Side-chain choices for a minibinder against the exodeoxyribonuclease 7 small subunit

The surface covered by this binder was a largely hydrophobic strip along two helices and their connecting loop, edged with charged side chains. It belongs to the exodeoxyribonuclease 7 small subunit from Bacteroidota. Every structure and binding effect described here came from computation, and none was measured.

Target sequence: MTLKISYEEAFNELQSIVEEIENGEISVDALSEKVKRAAMLIKICKTKLSTTEEDVNKILKELENYTPDAEPAEE

Starting binder, 80 residues: NNSMMSKKELTEKIREYYMKLAVKIIDESIKILEEEGDTEMAEVLKFYKELAKEADAELAIVIARLAKAFLKNLKKILAQ

Here is the predicted structure of the unmutated complex.
Amino acid sequence: MTLKISYEEAFNELQSIVEEIENGEISVDALSEKVKRAAMLIKICKTKLSTTEEDVNKILKELENYTPDAEPAEE
Amino acid sequence: NNSMMSKKELTEKIREYYMKLAVKIIDESIKILEEEGDTEMAEVLKFYKELAKEADAELAIVIARLAKAFLKNLKKILAQ
Repeated sequence: MTLKISYEEAFNELQSIVEEIENGEISVDALSEKVKRAAMLIKICKTKLSTTEEDVNKILKELENYTPDAEPAEE
Repeated sequence: NNSMMSKKELTEKIREYYMKLAVKIIDESIKILEEEGDTEMAEVLKFYKELAKEADAELAIVIARLAKAFLKNLKKILAQ
């Protein structure tokens, strides 16, 4: 797929950021930057899961509505 | 239903626990940030609060850990 970063990569980086903040001395700027990055990674994790489920549901819906003899009602 | 149904219910209880913990910690952090005038970071944390409310159990645990670590560091920086 054309996604920029995989779910696994995003989740691993997220865990790394959490550990960094838990363990390290960190400046205000570095803390702010890491927290903003982590928010984006969380969003990516949610979006990719939702997209995957949506793709599967779309395929199932297409199969449920498949009628090879029927003409498209809306084009 | 048996222990498998209890497992699903346990997972949901774990999600709710960490979601509520995250929200509580995030709210404390937002209060501090607004008092310090950092409205941009306060808005980021408000976004985290929405993420926590919709997270599955695994993400809710991660968000709670991040929120706890953030608050600890925020208080440390302000104490300096």

The binder's second helix lay along target residues Ser32 to Lys46, while its third covered target Phe11, Leu14, Val18 and Ile21. Each candidate made two binder substitutions in the running best, initially the starting design.

Arg65 to Phe with Ile77 to Phe was computed to be strongly negative for binding. Arg65 had rested against target Val18 and formed a salt bridge with target Glu22, while Ile77 had met target Val28. The candidate could not be placed reliably, so its contacts were unknown. Phenylalanine cannot supply the charge pair, which may explain part of the loss.

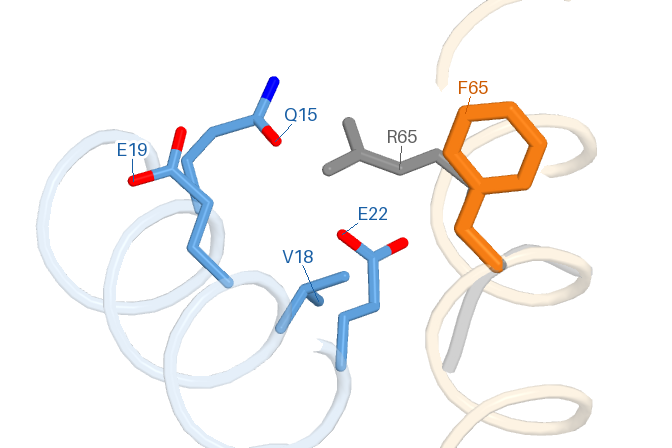
Binder Arg65 to Phe near target Val18 and Glu22, with the old side chain gray, the new one orange and target residues blue. In every panel, a dashed line is a polar contact in that particular model; only those that persist from model to model count as bonds in the text.

Following Leu59 to Ile and Ala69 to Phe, the binder was predicted to bind less tightly. Leu59 had touched target Phe11 and Cys45, and Ala69 had fitted against target Ile21 and Glu22. No dependable arrangement emerged. A ring may have crowded a space suited to a methyl group, though the altered branching at position 59 could also have mattered.

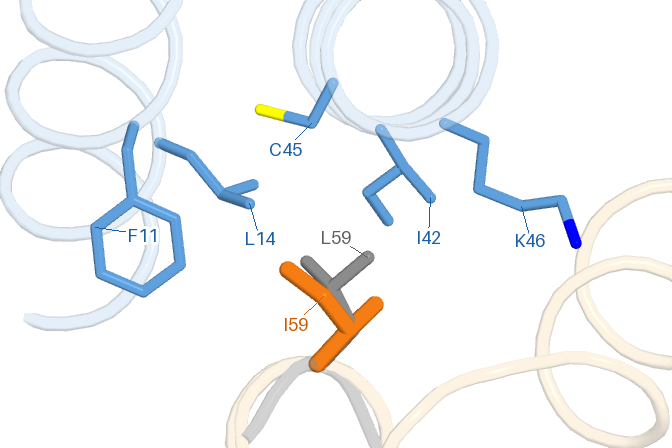
Binder Leu59 to Ile beside target Phe11, Ile42 and Cys45.

When Asp56 to Ser and Glu58 to Arg were introduced, the prediction was much tighter binding, and this candidate became the running best. In the binder's loop, Ser56 settled against target Leu49, which aspartate had only grazed. Arg58 kept the contact with target Phe11 and added a hydrogen bond to target Tyr7. Removing two negative charges beside hydrophobic surface plausibly helped too.

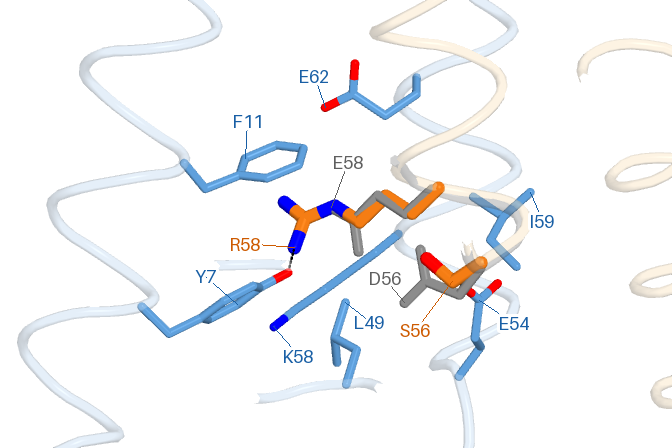
Binder Glu58 to Arg and Asp56 to Ser with target Tyr7, Phe11 and Leu49.

The sequence containing Leu51 to Ser and Ser56 to Ile was modelled as binding far more loosely. Leu51 had covered target Ala39 and Ile42, and Ser56 had met target Leu49. The new complex was too uncertain to read, but a small polar serine would probably cover that hydrophobic patch poorly.

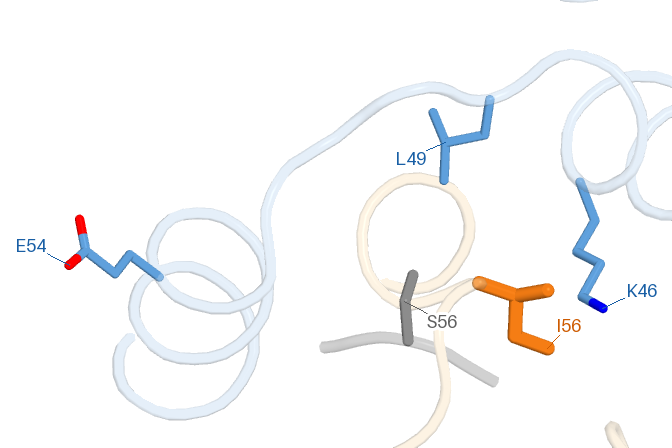
Binder Ser56 to Ile near target Lys46 and Leu49.

Once Ala57 to Arg and Ile61 to Phe were made, the predicted interaction was undermined. Neither position touched the target consistently before or after, so the contacts did not explain this result.

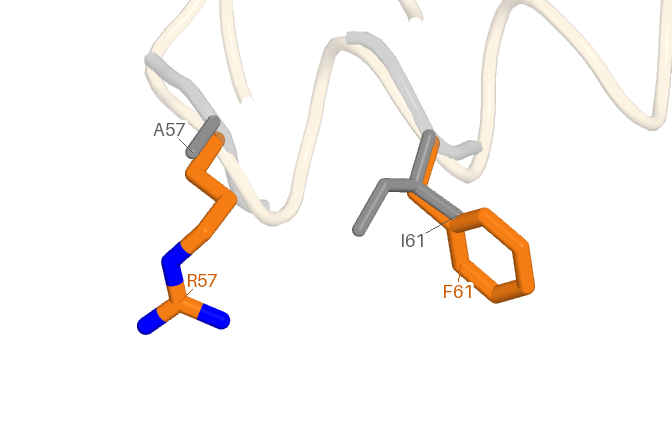
Binder Ile61 to Phe and Ala57 to Arg, with no target residue close enough to draw.

Met41 to Asn with Lys68 to Tyr was computed to be strongly unfavorable for binding. Asn41 kept methionine's contact with target Ser32 and added hydrogen bonds to it and to target Asp29, while position 68 stayed unengaged. However, binder Asp38 came near the like-charged Asp29, and binder Tyr48 lost its contact with target Ala38 and both hydrogen bonds to the target backbone. These costs may have outweighed the gains.

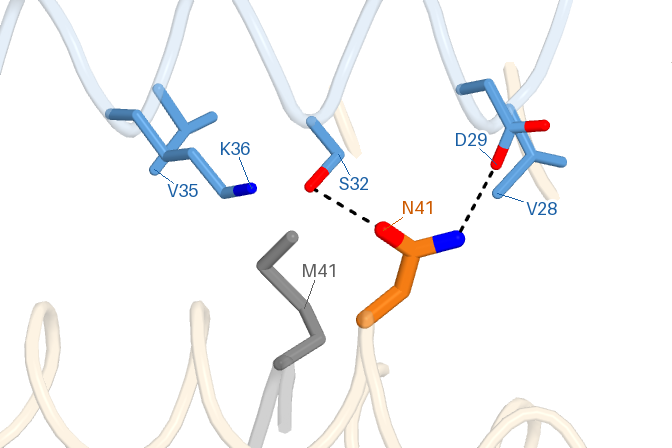
Binder Met41 to Asn beside target Asp29, Ser32 and Lys36.

Following Glu54 to Gln and Arg65 to Leu, the binder was expected to bind much less tightly. Glu54 had formed a salt bridge with target Lys46, as had Arg65 with target Glu22. The candidate found no trustworthy placement. Both replacements are neutral, suggesting that at least one of these charge pairs mattered.

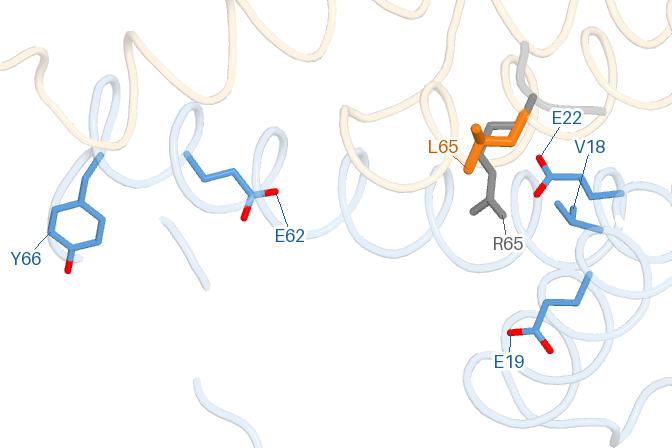
Binder Arg65 to Leu near target Val18 and Glu22.

Introducing Glu40 to Ser and Ile77 to Val gave far looser predicted binding. Glu40 had paired with target Lys36, and Ile77 had leaned on target Val28. Neither shorter replacement held a contact, so either loss could have been responsible.

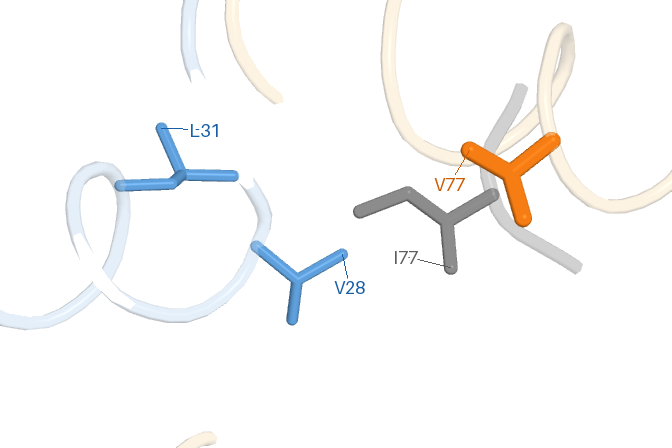
Binder Ile77 to Val with target Val28 and Leu31.

The sequence containing Lys7 to Trp and Lys68 to Tyr was predicted to bind much more loosely. Trp7 reached target Val56, where lysine had held no contact, and position 68 again had no steady partner. These contacts left the decline unexplained, although Tyr68 had now appeared in two much weaker predictions.

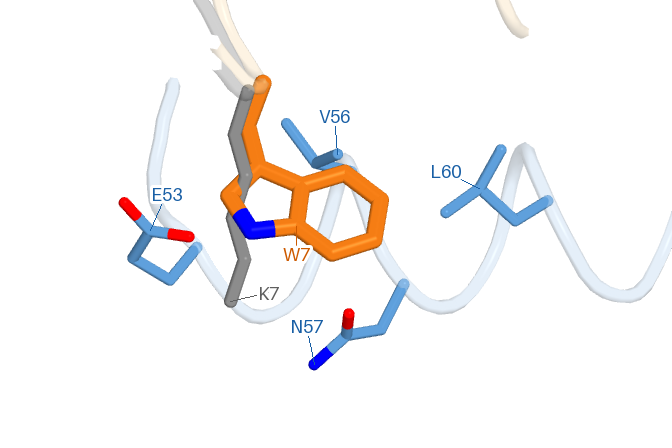
Binder Lys7 to Trp near target Val56 and Leu60.

Once Ser56 to Tyr and Ala69 to Leu were made, the modelled interaction was severely undermined. The original small residues had sat against target Leu49 and against target Ile21 and Glu22, respectively. With no reliable structure, crowding was only an inference, but it fitted the earlier candidates carrying Ile56 and Phe69.

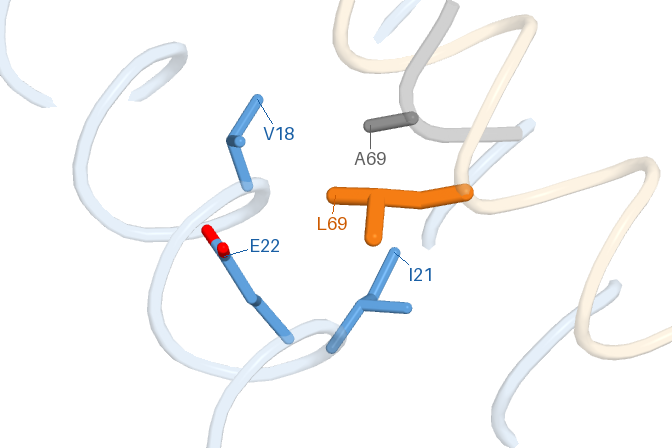
Binder Ala69 to Leu beside target Val18, Ile21 and Glu22.

Thr11 to Arg with Leu21 to Arg was computed to be positive for binding, and both were carried forward. Neither position, on the binder's first helix, had engaged the target. Arg11 now lay against target Glu54 and Ile59 and hydrogen-bonded to the former's backbone. Arg21 made a hydrogen bond to target Tyr66 and a salt bridge with target Asp69. Long, positive side chains seemed to suit this acidic C-terminal stretch.

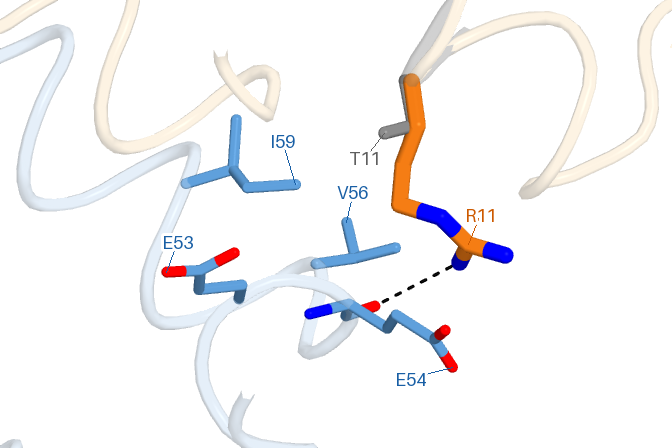
Binder Thr11 to Arg near target Glu54 and Ile59.

Following Tyr17 to Gln and Arg65 to Trp, the binder was predicted to bind far less tightly. Tyr17 had held no lasting contact, but Arg65 had bridged to target Glu22 and Glu62 and touched target Val18, Asn65 and Tyr66. The new geometry was unresolved. As with phenylalanine and leucine there, hydrophobic bulk appeared a poor substitute for charge.

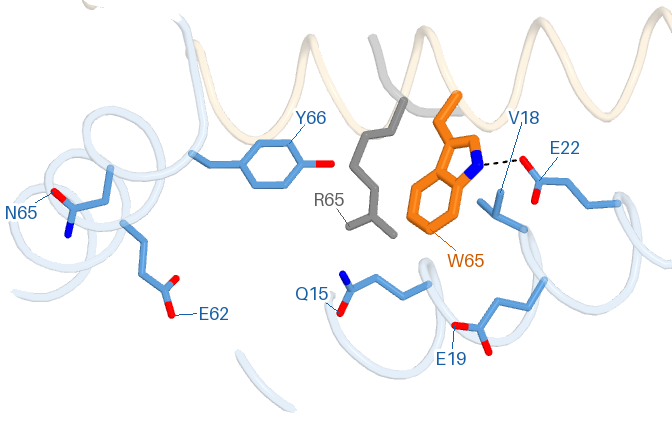
Binder Arg65 to Trp among target Val18, Glu22, Glu62 and Tyr66.

When Ile14 to Val and Tyr48 to Trp were introduced, the prediction was looser binding. Val14 lost isoleucine's contacts with target Ile59 and Leu63. Trp48 still touched target Val35 and Ala39, but gave up target Ala38 and Ile42 and one of tyrosine's two backbone hydrogen bonds. The binder also shifted, and its Leu59 left target Phe11, perhaps because the larger ring fitted awkwardly.

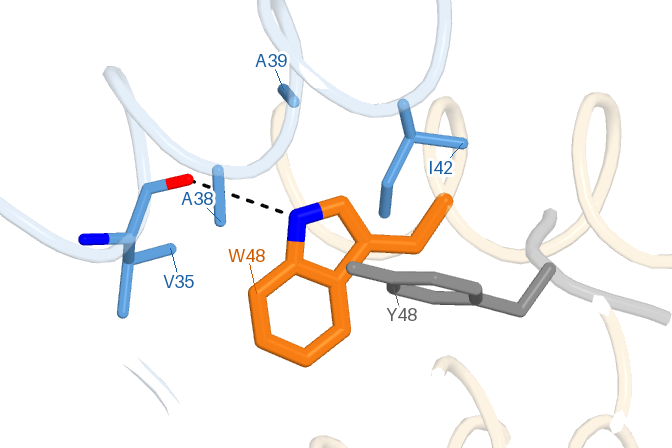
Binder Tyr48 to Trp beside target Val35, Ala38, Ala39 and Ile42.

The sequence containing Arg21 to Ile and Lys68 to Met was computed to bind far more loosely. Arg21's bonds to target Tyr66 and Asp69 disappeared, as did a hydrogen bond that Lys68 had by then formed with the backbone of target Thr67. Neither replacement found a steady partner, and the binder moved. Nonpolar side chains cannot donate such bonds, a likely reason for the loss.

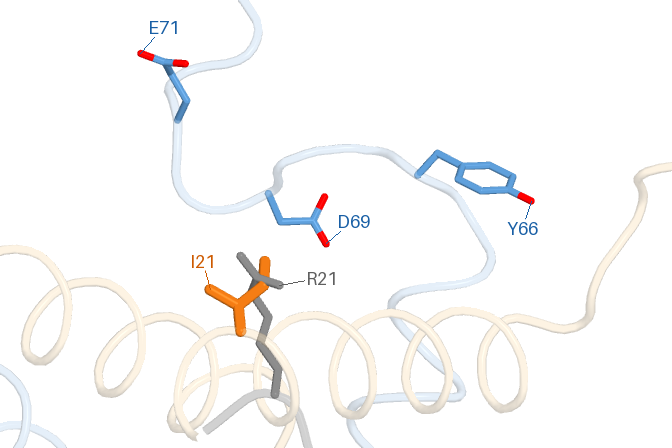
Binder Arg21 to Ile near target Tyr66, Asp69 and Glu71.

Once Tyr48 to Ile and Lys76 to Arg were made, the predicted interaction was strengthened, giving a new running best. Ile48 kept target Ala39 and Ile42 covered without tyrosine's hydrogen bonds, and Arg76 reached target Glu25, which lysine had not. Binder Met41 also gained target Val35, and binder Leu51 gained target Lys43. A more compact hydrophobic residue may have let its neighbors settle closer, though Arg76 could share the credit.

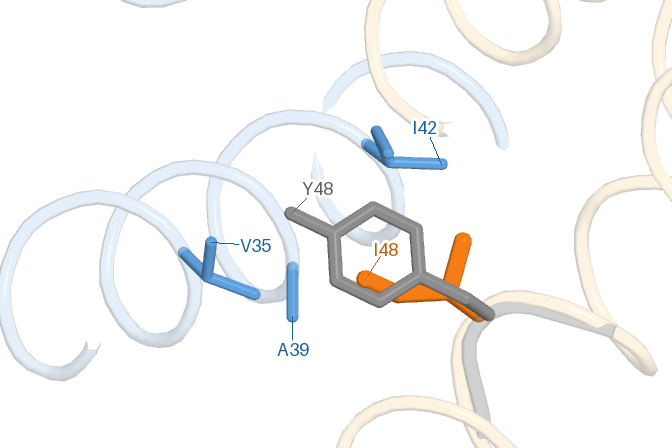
Binder Tyr48 to Ile with target Val35, Ala39 and Ile42.

Glu40 to Ala with Val62 to Ser was computed to be about flat for binding, so the running best stood. Ala40 lost the salt bridge to target Lys36. Ser62 stayed against target Phe11 and traded contact with target Leu14 for a hydrogen bond to target Gln15. Either the effects offset each other or the bridge mattered little, which would implicate Val77 in the earlier loss.

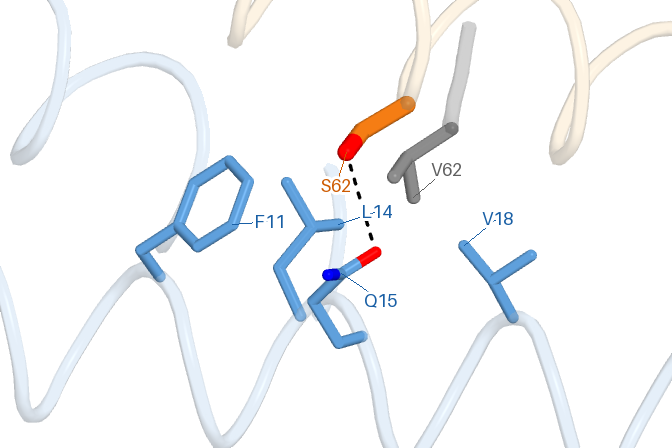
Binder Val62 to Ser beside target Phe11, Leu14 and Gln15.

Following Ile48 to Ala and Leu66 to Met, the binder was expected to bind less tightly. Ala48 no longer reached target Ala39 or Ile42. Met66 kept leucine's contact with target Val18 and added target Ile21, Val35 and Ala38, yet that wider reach apparently did not make up for the gap.

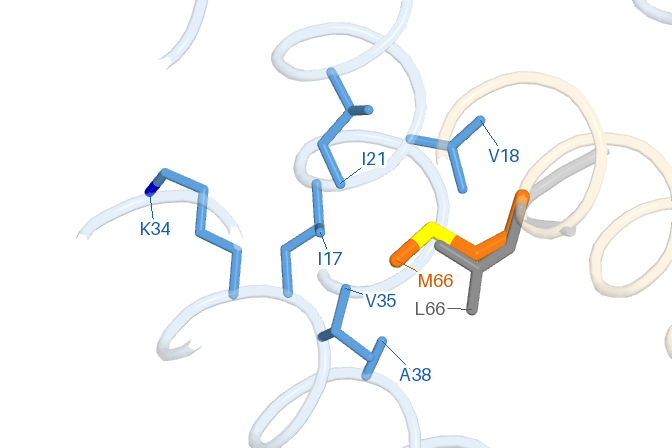
Binder Leu66 to Met among target Val18, Ile21, Val35 and Ala38.

The best design overall carried Thr11 to Arg, Leu21 to Arg, Tyr48 to Ile, Asp56 to Ser, Glu58 to Arg and Lys76 to Arg. It was predicted to bind far better than the start, with a confidently modelled interface.

Final binder: NNSMMSKKELREKIREYYMKRAVKIIDESIKILEEEGDTEMAEVLKFIKELAKEASARLAIVIARLAKAFLKNLKRILAQ

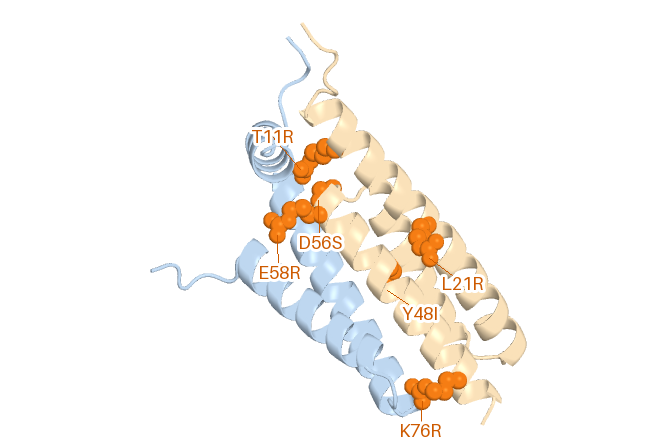
The whole final complex, with the target pale blue, the binder pale orange and side chains that differ from the start as orange spheres.

Because substitutions came in pairs, preferences at single positions remained inferences. The predictions favored a hydrophobic center, with medium-sized aliphatic residues at binder positions 48, 51 and 59 around target Ile42, and binder Ile77 against target Val28. At the edges they favored complementary charges, especially binder Arg65 opposite target Glu22, and possibly binder Glu54 opposite target Lys46. Arginines at binder positions 11, 21, 58 and 76 accompanied gains, although the first-helix contacts and the hydrogen bond to target Tyr7 did not appear in the final modelled interface. The predictions argued against bulk at binder positions 56 and 69, tryptophan or alanine at 48, serine at 51, and removing the positive charge at 65 or 68.